Student: What surface does the binder cover on this target, a regulator of ribonuclease activity B domain-containing protein from Actinomycetota?

Tutor: A sheet of strands mixing aromatic, aliphatic and acidic side chains, along with nearby helices and loops. Every structure and outcome here is computed rather than measured.

Student: The target sequence is: MWLLDRLRKAPPAPAEADRLMLRQLESLGANLTRPRHVLHFLYFADETHARSAAQAIDRAGYEVTVSPPDDEAGPMWSVRAEATRVVDATTVDAFRSWFERVAAEHTGEYDGWEAAAQP

The starting nanobody, our first template, is: QVQLVETGGGLVQAGGSLRLSCVASGGTVSLIRMGWFRQAPGKERDFVAGILRIAEKTYYQDSVKGRFTISRDNAKNTVYLQMNSLKPEDTAVYYCKARIVVTLGSLELEDVWGRGTLVTVSS

With each chain numbered sequentially, does the design with binder changes G50H and L107I tend to improve or spoil binding?

Tutor: It is predicted to spoil it, so the template stays. Binder H50 only grazes the target, as glycine did. I107 keeps most of leucine's packing around target L39 and adds a backbone hydrogen bond to target H37. However, the pose shifts and binder R33 loses its hydrogen bond to target Y43, which may outweigh that gain.

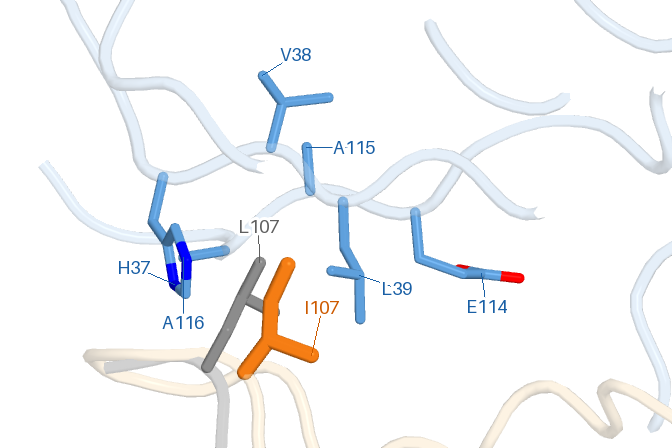
L107I beside target H37, L39 and A115, with the old side chain gray, the new one orange and target residues blue. Each close-up shows one of several predicted models, with close polar atoms joined by dashes; the text follows the consensus of the predictions, so the two can differ.

Student: How do R53Y and G105W alter the interaction?

Tutor: The modelled interaction is diminished. In CDR2, binder R53 forms a salt bridge with target E114 and a hydrogen bond to the target's W113 backbone. Uncharged tyrosine makes neither. Binder W105 packs against target Q118, and contacts appear elsewhere, but they apparently do not compensate.

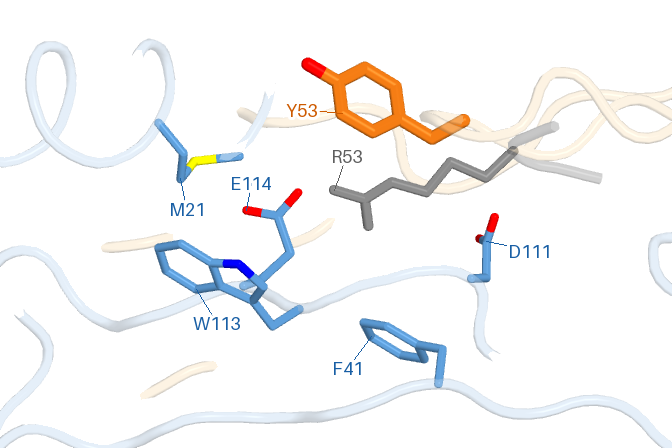
R53Y with target D111, W113 and E114.

Student: Do S30P and L52D raise binding?

Tutor: They don't; predicted binding drops sharply, and no reliable pose emerges. In the template, binder S30 hydrogen-bonds to target E114, while binder L52 rests on target Y43 and A73. Proline lacks serine's hydroxyl, and aspartate brings negative charge to an acidic surface. Either could contribute.

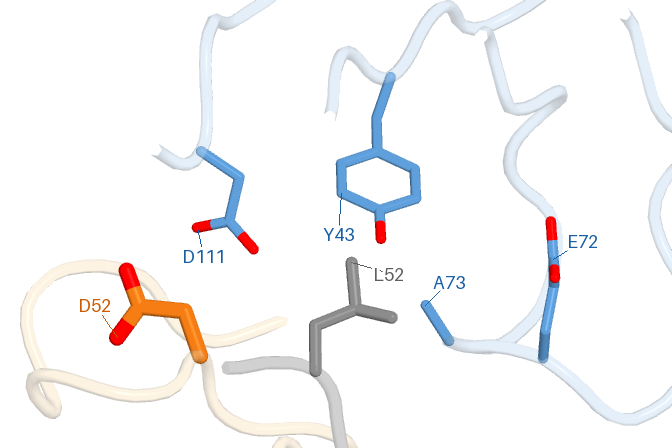
L52D with target Y43, E72, A73 and D111.

Student: Does the design with E56R and T103L retain, exceed or fall short of the template's binding?

Tutor: It exceeds it in the prediction and becomes the template. Binder R56 reaches target P11, where glutamate had no stable partner. In CDR3, L103 keeps threonine's backbone hydrogen bond to target A117 and adds packing on target L28, a natural hydrophobic pairing. This design alone cannot divide the credit.

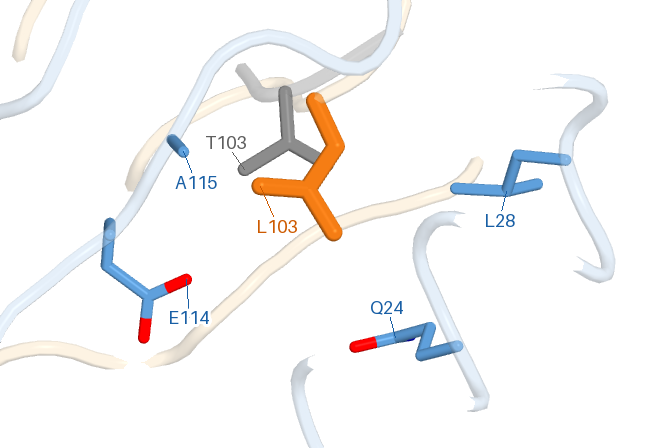
T103L with target Q24, L28 and A115.

Student: Do S30R, L52H, R53Y and S106L tend to help or harm binding?

Tutor: They are predicted to harm it greatly. Binder R30 gains a salt bridge to target E114, and binder L106 finds target H37. But H52 loses leucine's contact with target A73, and Y53 gives up arginine's bonds to target D111, W113 and E114. A bridge from another position apparently cannot rescue this combination.

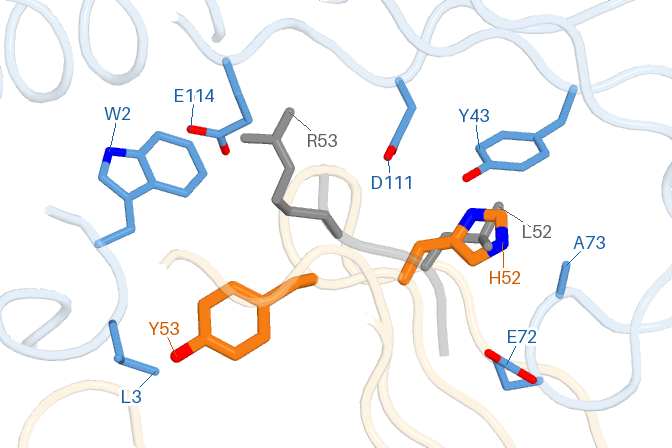
R53Y and L52H with target Y43, A73, D111 and E114.

Student: What do R33N, Y59R, L107D and L109H do to the interaction?

Tutor: The computed interaction is greatly diminished, with no dependable pose. In the template, binder R33 bonds to target Y43 and D70, and binder Y59 lies along target A73 to M76. The two binder leucines cover target L39 and F41. Removing a paired charge while making hydrophobic contacts more polar plausibly undermines several anchors at once.

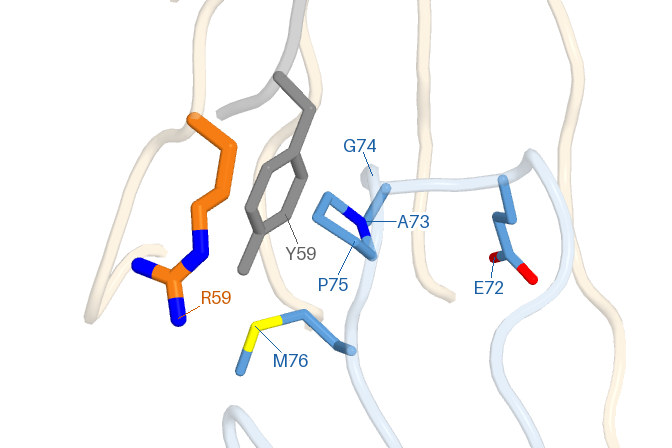
Y59R with target A73, G74, P75 and M76.

Student: Is binding raised by I32V, R53T, Y59M and K97R?

Tutor: No, it is predicted to fall steeply. Binder V32 still meets target F41, and binder R97 preserves the salt bridge to target E72. T53, however, retains only a backbone hydrogen bond to target D111, and M59 merely brushes the stretch that tyrosine covered. Those losses are the likelier causes.

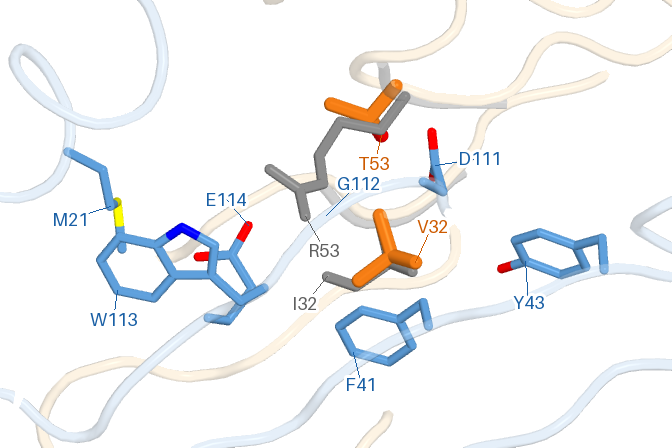
R53T and I32V with target F41, D111, W113 and E114.

Student: How does the design with L103G and L107I compare with the template?

Tutor: Its predicted binding falls short. Binder G103 loses both the packing on target L28 and the backbone bond to target A117, although neighboring binder L104 picks up backbone bonds. I107 stays in leucine's site, but the pose shifts, as it did with this change before. Isoleucine's branching near the backbone may fit less comfortably.

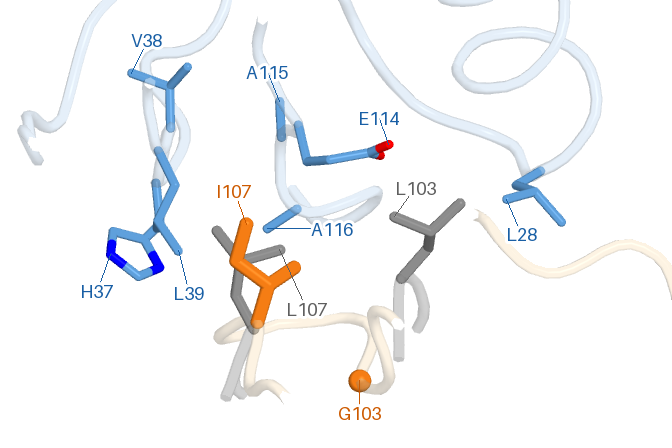
L107I and L103G with target L28, H37, L39 and A115.

Student: Do K97N and L103F tend to improve or spoil binding?

Tutor: They are expected to spoil it. Short, neutral asparagine cannot reproduce binder K97's salt bridge to target E72. F103 moves from target L28 to A116 and loses the backbone bond to A117, so extra hydrophobic bulk seems no substitute for fit. Binder R33 also loses its bonds to target Y43 and D70.

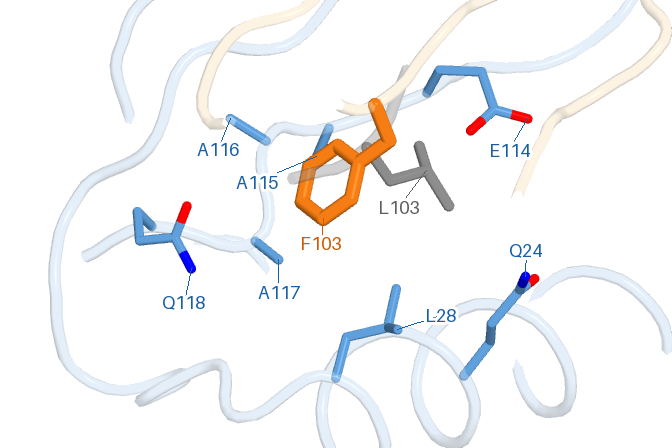
L103F with target L28, A116 and A117.

Student: How do R56S and S106L affect the interaction?

Tutor: They leave the modelled interaction about the same, and the template stays. Binder S56 drops arginine's contact with target P11, and neither residue at binder 106 engages the target steadily. The P11 contact therefore looks dispensable, hinting that T103L mattered more in the earlier gain.

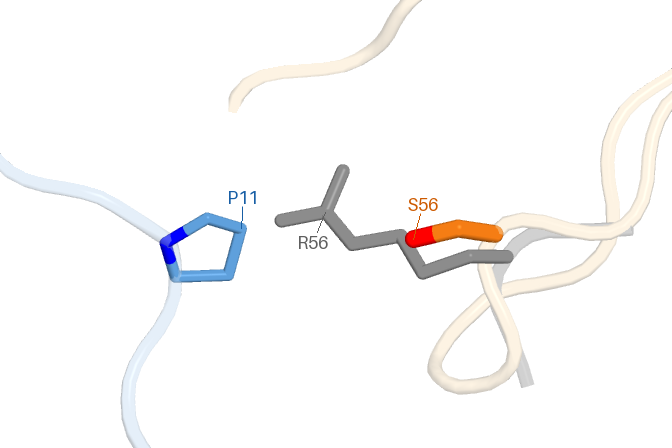
R56S with target P11.

Student: Do K97N and L107Y raise binding?

Tutor: They don't; the prediction is far poorer, with no trustworthy pose. Asparagine again removes the charge facing target E72. Tyrosine may be too bulky for binder L107's place among target H37, L39 and A115. K97N did less damage in its previous pairing, which casts suspicion on L107Y without isolating it.

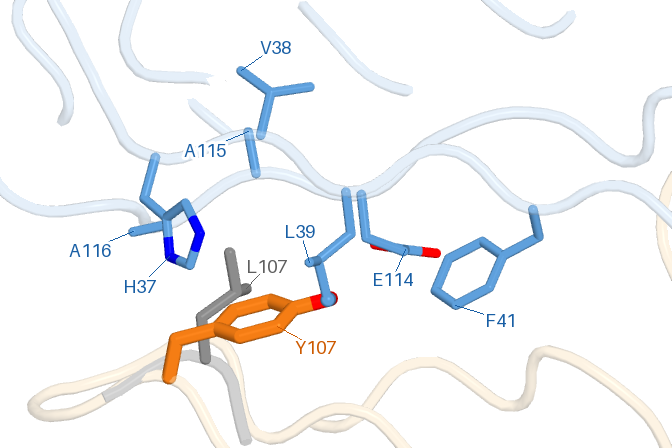
L107Y with target H37, L39, F41 and A115.

Student: Does the design with I32K, L52M, A55V and L109F match, exceed or fall short of the template?

Tutor: Its computed binding falls far short. Binder K32 trades packing on target F41 for a salt bridge to target E114. M52 leaves target Y43 and A73 for E109 and D111, and V55 loses a backbone bond to target D111. Binder F109 keeps target F41 but loses R80. The pose shifts and binder R33's bridge to target D70 breaks, so the new contacts seem to cost established ones.

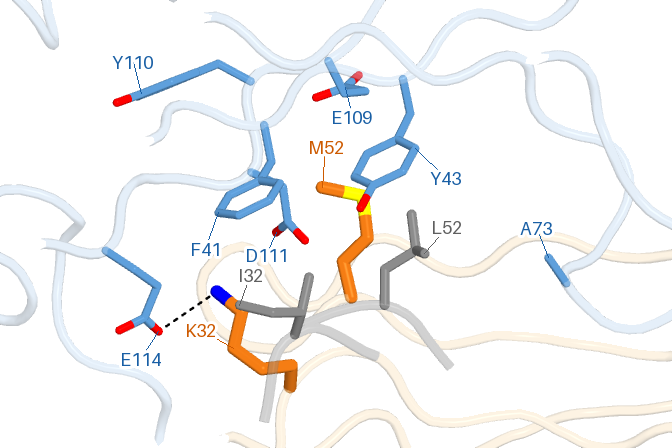
L52M and I32K with target F41, Y43, E109, D111 and E114.

Student: Do S30P and L104V tend to help or harm binding?

Tutor: They are predicted to harm it. Binder P30 still touches target E114 but lacks serine's hydrogen bond, and V104 loses leucine's light contacts around target L28 and A117. Binder T28 and R33 also part from target L28 and D70, respectively, suggesting that proline disturbs CDR1 more widely.

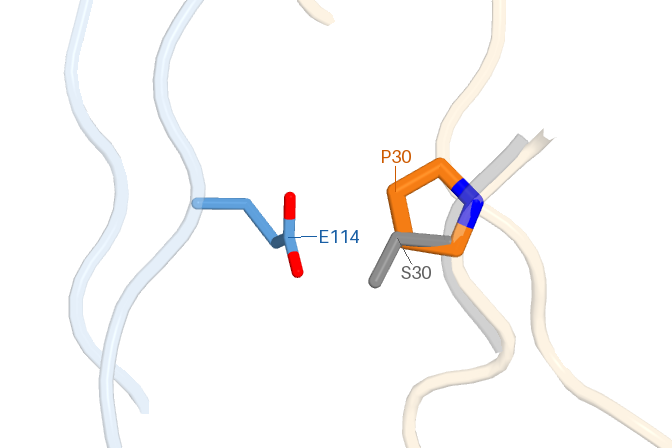
S30P with target E114.

Student: How do L52R and I54S alter the interaction?

Tutor: The predicted interaction is enhanced, and this design becomes the template. Binder R52 keeps the packing on target Y43 and adds a salt bridge to target E109. S54 gives up isoleucine's packing and backbone bond at target D111. Arginine's long chain and charged tip plausibly suit an aromatic residue bordered by acids, though neither change appears alone.

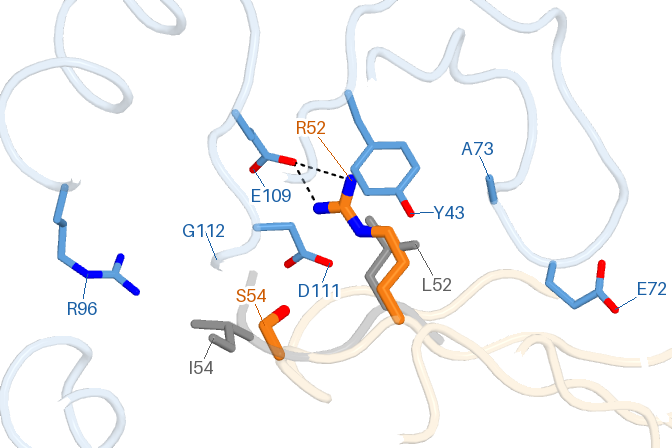
L52R and I54S with target Y43, E109 and D111.

Student: Do T28P, M34A, R53K and L104G raise binding?

Tutor: They do in the prediction, and all are carried forward. Binder K53 loses arginine's hydrogen bond to target W113 but keeps the E114 salt bridge, unlike tyrosine or threonine, and packs on target M21. Binder G104 exchanges packing on target L28 for backbone bonds to target A117 and Q118, perhaps helped by glycine's flexibility, while binder L103 loses its own backbone bond. Binder P28 still rests on target L28, and A34 still only skims target E72. The gain belongs to the set.

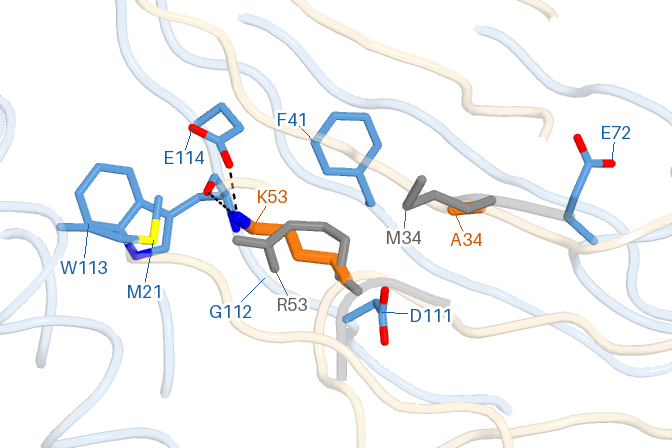
R53K and M34A with target M21, E72, D111 and E114.

Student: Which design is best overall?

Tutor: That last one, predicted to bind far better than the start, with a confidently modelled interface. It carries T28P, M34A, L52R, R53K, I54S, E56R, T103L and L104G.

Its sequence is: QVQLVETGGGLVQAGGSLRLSCVASGGPVSLIRAGWFRQAPGKERDFVAGIRKSARKTYYQDSVKGRFTISRDNAKNTVYLQMNSLKPEDTAVYYCKARIVVLGGSLELEDVWGRGTLVTVSS

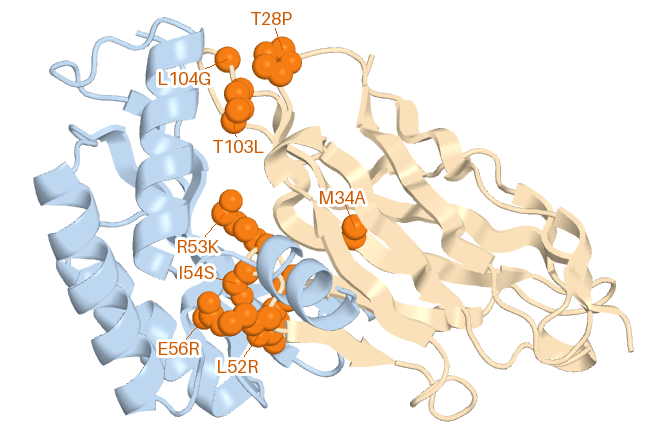
The final complex, with the target pale blue, the binder pale orange and side chains that differ from the start as orange spheres.

Student: What does this target want from a binder?

Tutor: The predictions favor long, positive side chains facing its acids: binder R33 at target D70, K97 at E72, R52 and K57 at E109, and lysine or arginine at 53 against E114. They also favor fitted hydrophobic contacts: binder I32 and L109 on target F41, L107 by L39, L103 on L28, and Y59 along A73 to P75. Binder S30 supplies a hydroxyl to target E114, and G104 pairs with the target's backbone.

They disfavor uncharged residues at binder 53 or 97, aspartate at 52, proline at 30, replacing leucine at 103 or 107, and new salt bridges that displace existing packing. Since every design combines changes, each preference for a single position remains an inference.